# A nanobody against a Thiothrix DUF3124 domain-containing protein

An alanine in a target loop stood out at this site: despite its tiny side chain, it drew contacts from both CDR1 and CDR2 of the starting nanobody. The target was a DUF3124 domain-containing protein from Thiothrix, possibly just one domain of it. All structures and binding outcomes here were computed, and none was measured.

Target sequence: MKNNKRFALIFATWLASLPVQAETTRLDDSASVRSVVEASSVSDEQGVPLADSYDARFMVLKFGSVQYRLATAAYKGQTAKIYYVIPAVIEGLQNPNALTVNWKGNSLFAEGEGHAGDRKLVWSGTVTEDWMQDEVELEMQVELAQLRLREGQRFGFESYFEIETNE

Starting nanobody: QVQLVESGGGLVQAGGSLRLSCAASGRSDNALWMGWFRQAPGKEREFVAVVYTFIGLTDYAHSVKGRFTISRDNAKNTVYLQMNSLKPEDTAVYYCAVQFPKQPTGRYTYWGQGTQVTVSS

Structure prediction before any mutation:
């Protein structure tokens, strides 16, 4: 009689405890001043308005200062990492590396640069606030030869934030 | 080959309105931008209005902001310019222009033949 001894009950219990050590969740940024970031200018790589550019290879989209406000009340007291995430799949973009996003925080978030599909650390520490806020200077550069847009198709995507906790 | 068909120009009294349209044909992909330029007698061609079609951003020359509105039918590569509160200074030949994604060869920016707009006092 060996049924109770060889059953995977003990192993299943121990494996189930591993997922609790690190937990990643998308942060609620809906309280940001704008939940959809809008470009304020479109230029070529030399700063010439795109409509006036003879031979642009890249377009540069400037968003200026973008206010982010992240709901963090649920994580107060926890050690956490916050990541800025750029979607991996963006309609009309043929190559993830053809998009470059640059951001620079004013007070809270680390500055950085990334491509489609990147997940970049922007904050680490113990969460002490109900809301974590920063003004982020935001710019995007897109290689025009890598855009393939069907009739009526718009180019767009939304970056987002993830929080990773140790509990 | 891309073809641009413009319409809507003419003679109008100051304070009046006109609506220009321009249809681009010969391509099935979306334009990067569509826009309007103008050239008055003895002057250089100047920017009037643009729509960056793939992101939905519009922009205007300072001299027409608040009076002119650019819009487009995304499904048909057609752009419109609604011109309100017209002034004698708006008298010019108006050109439609469109740019498609860069190709390995050939030209990427296309121009219409122009349509005359005349604003009388």
């Amino acid at each position: 009689m060996k049924n109770n001894k060889r059953f995977a009950l003990i192993f299943a219990t121990w494996l189930a405890s591993l997922p609790v050590q690190a937990e990643t969740t998308r942060l609620d940024d809906s309280a940001s001043v704008r939940s959809v970031v809008e470009a304020s200018s479109v230029s070529d790589e030399q700063g010439v308005p795109l409509a006036d550019s003879y031979d642009a290879r890249f377009m540069v989209l400037k968003f200026g200062s973008v206010q982010y406000r992240l709901a963090t009340a649920a994580y107060k007291g926890q050690t956490a990492k916050i990541y800025y995430v750029i979607p991996a799949v963006i309609e009309g973009l043929q190559n993830p590396n053809a998009l470059t996003v640059n951001w620079k925080g004013n007070s809270l978030f680390a500055e950085g640069e990334g491509h489609a599909g990147d997940r970049k650390l922007v904050w680490s520490g113990t969460v002490t606030e109900d809301w974590m806020q920063d003004e982020v200077e935001l710019e995007m550069q897109v290689e025009l030869a890598q855009l393939r847009l069907r009739e009526g198709q718009r180019f767009g995507f939304e970056s987002y934030f993830e929080i990773e906790t140790n509990e | 080959q891309v073809q641009l068909v413009e319409s809507g120009g003419g003679l109008v009294q100051a304070g009046g309105s006109l609506r220009l349209s321009c249809a681009a044909s010969g391509r099935s992909d979306n334009a990067l931008w569509m826009g309007w330029f103008r050239q008055a007698p003895g002057k250089e061609r100047e920017f009037v209005a643009v729509v960056y079609t793939f992101i939905g951003l519009t922009d205007y020359a300072h001299s027409v902001k608040g009076r002119f509105t650019i819009s487009r039918d995304n499904a048909k590569n057609t752009v419109y310019l609604q011109m309100n509160s017209l002034k004698p200074e708006d008298t010019a030949v108006y050109y439609c222009a469109v740019q498609f994604p860069k190709q390995p060869t050939g030209r990427y920016t296309y121009w219409g033949q122009g349509t005359q707009v005349t604003v009388s006092s």

Numbering runs sequentially along each chain, without an antibody scheme. The alanine was target Ala51. Each round changed the binder and was compared with the baseline, the best design up to that point.

## Around the target's Ala51 loop

In round 1, the complex with p.Tyr52Leu was predicted to be looser than the baseline's. In CDR2, Tyr52 had packed against target Val42, Leu50 and Ala51 and hydrogen-bonded to the Ala51 backbone. Leucine, shorter and without a hydroxyl, kept only Val42. Binder Ile55 picked up target Leu61, but binder Leu57 lost target Ser41.

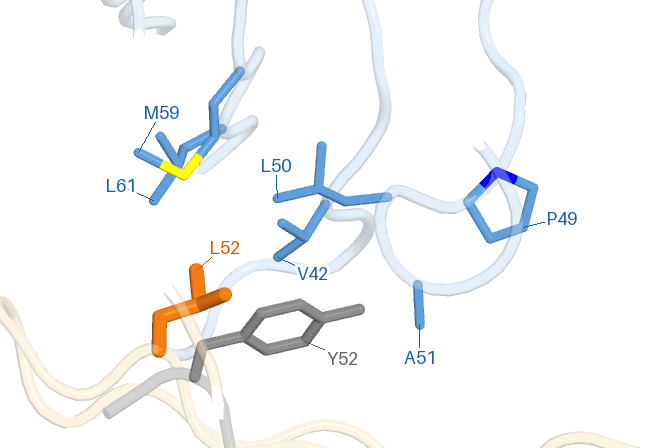
Close-up of p.Tyr52Leu with target Val42, Leu50 and Ala51, showing the old side chain in gray, the new one in orange and target residues in blue. The close-ups each come from a single predicted structure, whose polar contacts are dashed; a bond that most other predictions lack is treated as absent in the text.

What p.Trp33Val did to predicted binding in round 2 was reduce it sharply. The CDR1 tryptophan had rested on target Ala51, and the valine variant could not be placed reliably. A short, branched side chain probably could not reach so small a partner.

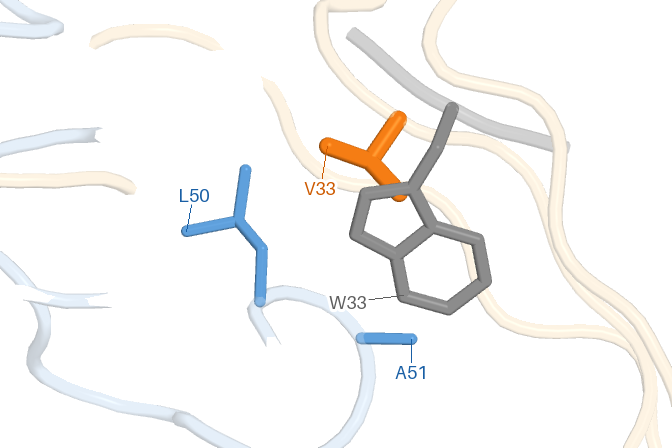
Close-up of p.Trp33Val with target Leu50 and Ala51.

The round 3 model suggested that p.Tyr52Phe/p.Phe54Met greatly loosened binding. Binder Phe54, also in CDR2, had lain against target Met59, Leu149 and Phe155, with a backbone hydrogen bond to Phe155. The variant lacked both that ring and the Tyr52 hydroxyl, and gave no trustworthy pose. Either loss could have been responsible.

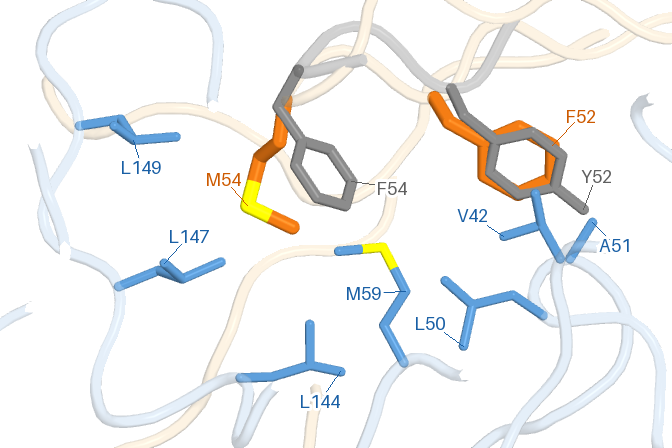
Close-up of p.Tyr52Phe/p.Phe54Met with target Val42, Leu50, Ala51, Met59 and Leu149.

With p.Tyr52Asn in round 4, the complex was expected to form far less readily, and its arrangement was uncertain. Asparagine can hydrogen-bond, but it presumably lacked the reach and nonpolar surface to cover target Val42, Leu50 and Ala51 as tyrosine had.

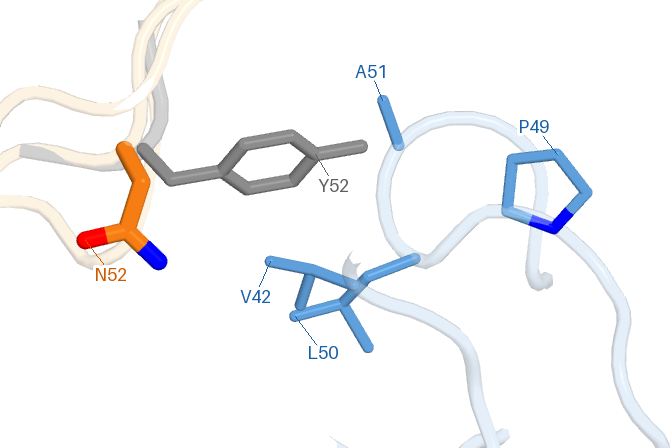
Close-up of p.Tyr52Asn, laid onto the earlier design's pose, with target Val42, Pro49, Leu50 and Ala51.

## Along the target's Glu151 to Phe155 stretch

In round 5, the complex bearing p.Ser28Lys/p.Ile55Tyr was predicted to be much looser. Binder Ser28 in CDR1 had grazed target Glu151, while Ile55 in CDR2 had hydrogen-bonded through its backbone to target Arg154. No dependable pose emerged. Lysine near glutamate looks attractive and tyrosine may have been too bulky, but their effects could not be separated.

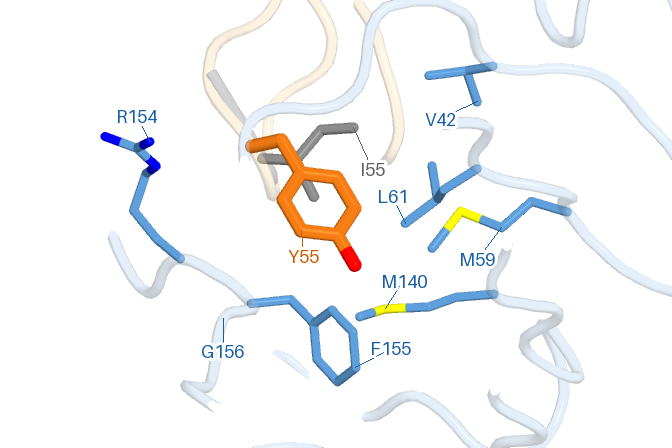
Close-up of p.Ile55Tyr, laid onto the earlier design's pose, with target Val42, Met59, Leu61, Arg154 and Phe155.

The predicted effect of p.Ser28Asn in round 6 was essentially nil. The glancing contact with target Glu151 became a backbone-to-backbone hydrogen bond, and binder Phe54 gained target Leu61. The extra contacts brought no clear benefit, so serine stayed.

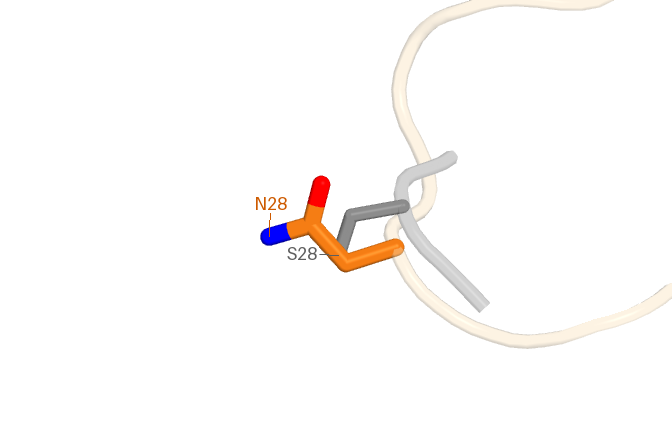
Close-up of p.Ser28Asn, with no target residue near enough to be drawn.

Modelling in round 7 suggested that p.Tyr52Trp/p.Gly56Glu loosened binding. Tryptophan packed on target Leu50 and Leu144, giving up Val42, Ala51 and the hydrogen bond. In CDR2, Glu56 lay against the oppositely charged target Arg154, which glycine had only brushed. Binder Asn30 gained target Glu151, and binder Leu57 lost target Ser41. Losing tyrosine's contacts was a plausible cause, though neither change was tested alone.

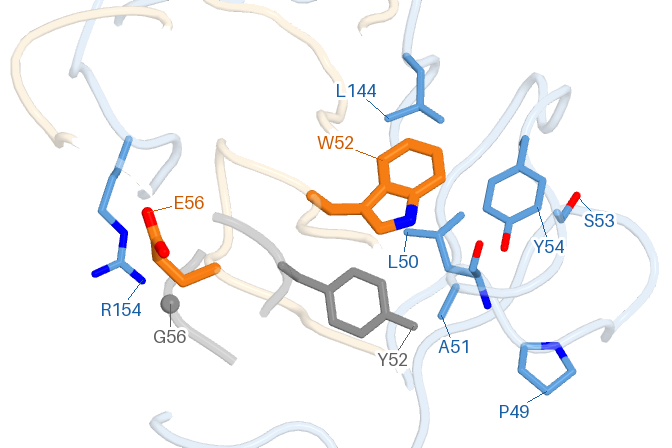
Close-up of p.Tyr52Trp/p.Gly56Glu with target Leu50, Ala51, Leu144 and Arg154.

Given p.Thr53Arg in round 8, the complex was expected to form less readily. This CDR2 threonine had scarcely met target Arg154, and the variant had no reliable pose. Repulsion between the arginines or a disturbed loop was possible, but the contacts did not settle it.

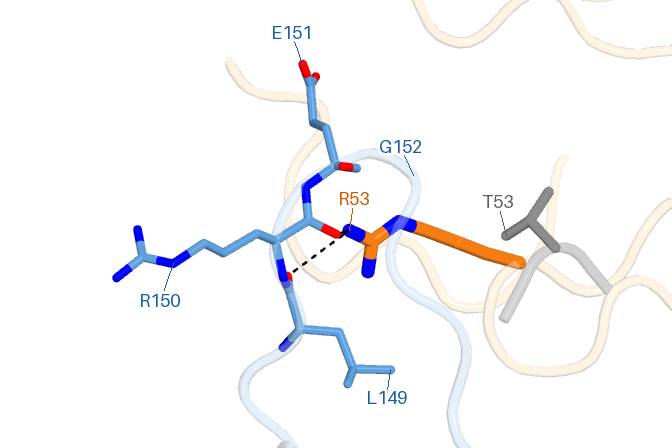
Close-up of p.Thr53Arg with target Leu149, Arg150, Glu151 and Gly152.

In round 9, the complex with p.Phe54Ala/p.Gly56Glu was predicted to be far looser, and it could not be modelled convincingly. Alanine probably left the hydrophobic patch of target Met59, Leu149 and Phe155 uncovered. However, Glu56 had now appeared in two weaker designs, so replacing the flexible glycine may also have cost something.

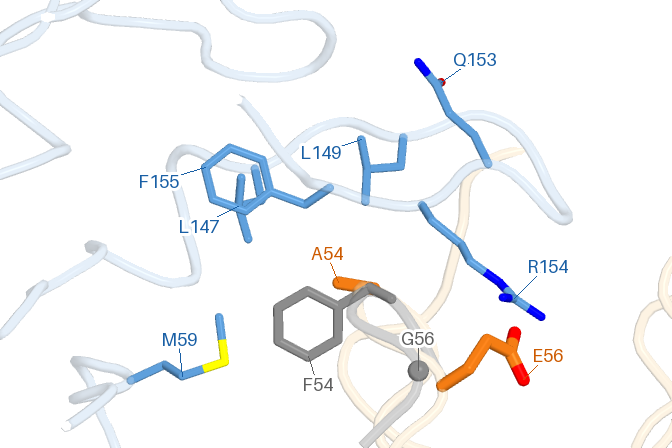
Close-up of p.Phe54Ala/p.Gly56Glu with target Met59, Leu149, Arg154 and Phe155.

What p.Ile55Val did to computed binding in round 10 was next to nothing. The hydrogen bond to target Arg154 survived, as suited a bond made by the binder's backbone, and binder Trp33 added a contact with target Leu50. The starting design remained the baseline.

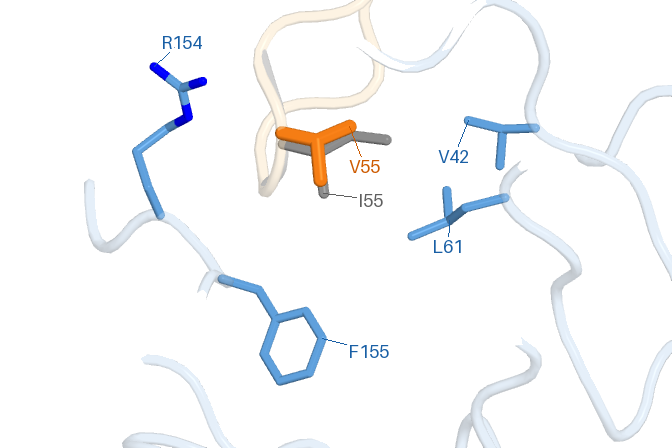
Close-up of p.Ile55Val with target Val42, Leu61, Arg154 and Phe155.

## CDR3 and the surface from target Ala51 to Leu144

The round 11 model suggested that p.Lys102Asp/p.Gln103Glu tightened binding. Neither original CDR3 residue had held a steady contact. Asp102 now lightly touched target Leu144, Ala145 and Arg148, while Glu103 still made no lasting contact. Elsewhere, binder Tyr52 and Arg107 gained hydrogen bonds to the backbones of target Leu50 and Ala56, respectively, and binder Pro101 packed on target Leu147. A more negative loop may have sat more comfortably near Arg148, though the credit belonged to the pair. Both changes entered the baseline.

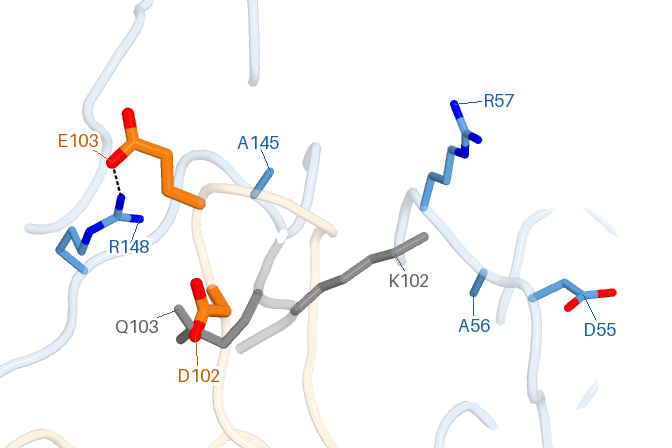
Close-up of p.Lys102Asp/p.Gln103Glu with target Asp55, Ala56, Arg57, Ala145 and Arg148.

With p.Trp33Phe in round 12, the complex was expected to form more readily. Phenylalanine packed on target Ala51 just as tryptophan had, so the contacts did not explain the gain. Taken with the valine result, it suggested that a compact ring fitted best while retaining enough reach. Phe33 was carried forward.

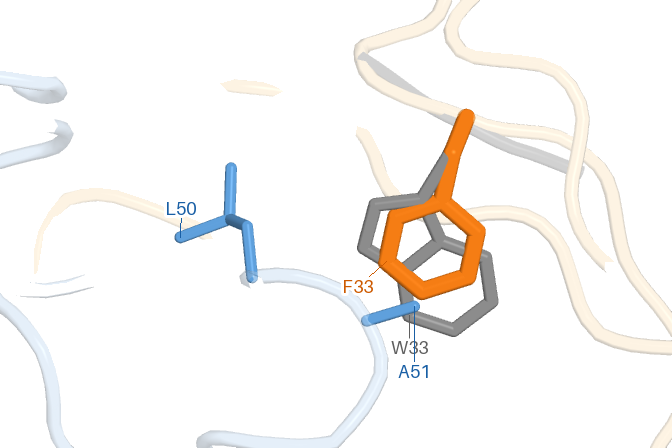
Close-up of p.Trp33Phe with target Leu50 and Ala51.

In round 13, the complex bearing p.Pro101Ala was predicted to be tighter still. This CDR3 position moved its packing from target Leu147 to the helical Leu144. Binder Ser28 now packed against and hydrogen-bonded to target Glu151, while binder Asn30 gained a hydrogen bond to the target's Leu147 backbone and lost its packing on Leu149. Removing proline's constraint may have let the neighboring loops settle. Ala101 joined the baseline.

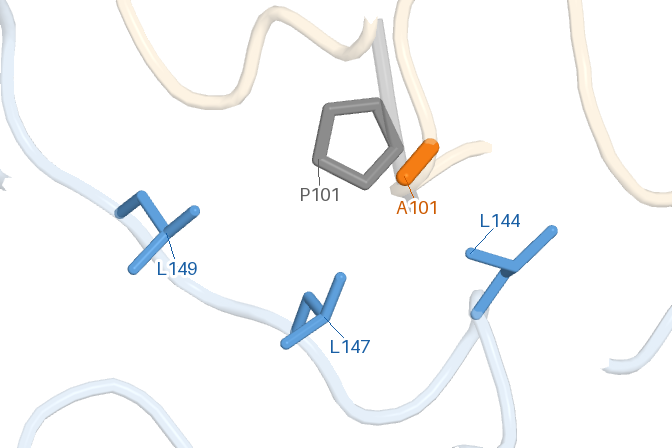
Close-up of p.Pro101Ala with target Leu144, Leu147 and Leu149.

What p.Ser28Thr/p.Arg107Leu did to predicted binding in round 14 was cut it severely. Thr28 kept the packing on target Glu151 but lost the hydrogen bond. In CDR3, Arg107 had hydrogen-bonded to the backbone at target Leu50, Ser53 and Ala56 and packed on Leu50 and Leu144. Leucine, whose side chain cannot donate hydrogen bonds, made no steady contact. That looked like the greater loss, although it was not isolated.

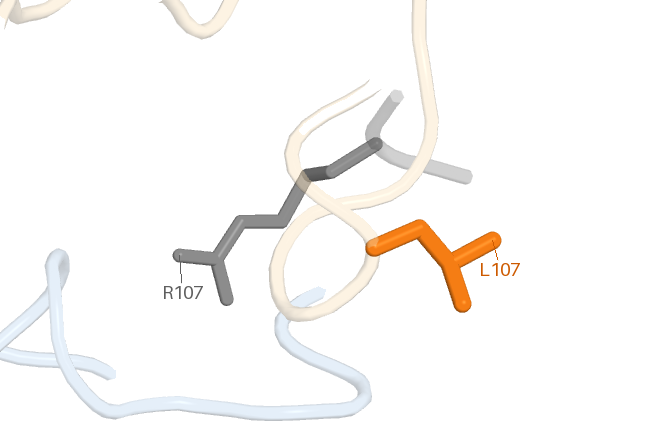
Close-up of p.Arg107Leu, with the old binder laid onto the new pose and no target residue near enough to be drawn.

Modelling in round 15 suggested that p.Phe33Val/p.Phe54Leu greatly loosened binding. Val33 lost target Ala51. Leu54 kept target Leu149 and the backbone bond to Phe155, but no longer packed on Met59 or Phe155. The pose shifted: binder Ile55, Leu57 and Asp59 met target Met59, Val37 and Ala39, respectively. Meanwhile the binder's Ser28 lost its bond to Glu151, framework Phe47 left Ala51, and Leu57 left Ser41. The new contacts apparently could not compensate for removing the rings.

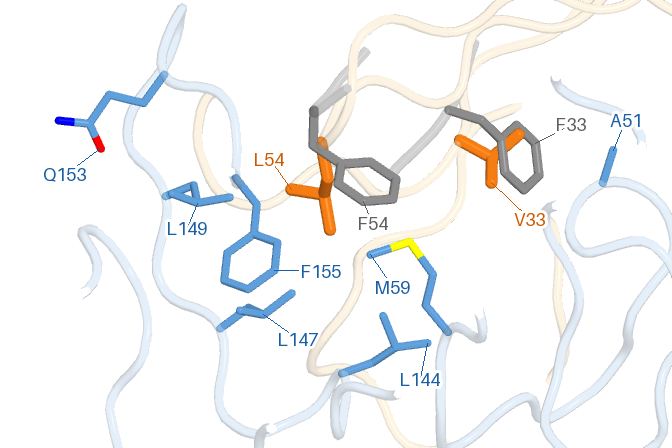
Close-up of p.Phe33Val/p.Phe54Leu with target Ala51, Met59, Leu149 and Phe155.

## What this target wants from a binder

The best design came from round 13 and carried p.Trp33Phe/p.Pro101Ala/p.Lys102Asp/p.Gln103Glu. It had a confidently modelled interface and was predicted to bind far better than the start.

Final nanobody: QVQLVESGGGLVQAGGSLRLSCAASGRSDNALFMGWFRQAPGKEREFVAVVYTFIGLTDYAHSVKGRFTISRDNAKNTVYLQMNSLKPEDTAVYYCAVQFADEPTGRYTYWGQGTQVTVSS

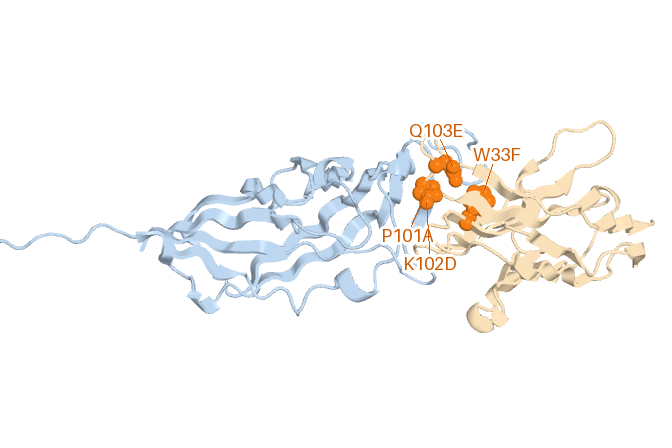
The whole final complex, with the target in pale blue, the binder in pale orange and side chains that differ from the start as orange spheres.

The predictions favored surrounding target Ala51 with aromatic and nonpolar binder side chains: Phe33, Val50, Tyr52 and the framework's Phe37 and Phe47. Tyrosine suited position 52, combining packing with hydrogen bonds to the target backbone. They also favored keeping Phe54 against target Met59, Leu149 and Phe155, and Arg107 along the Leu50 to Ala56 loop, though both were only replaced alongside other changes.

Near target Leu144 and Arg148, the models preferred a small Ala101 followed by the acidic pair Asp102 and Glu103. Binder Ser28 and Asn30 supplied hydrogen bonds along the target's Leu147 to Glu151 loop. Asparagine at binder position 28 and valine at 55 were tolerated in the starting design.

The predictions argued against valine at binder position 33, leucine or asparagine at 52, and arginine at 53. With less certainty, they also discouraged giving up the ring at 54, the arginine at 107 or the glycine at 56.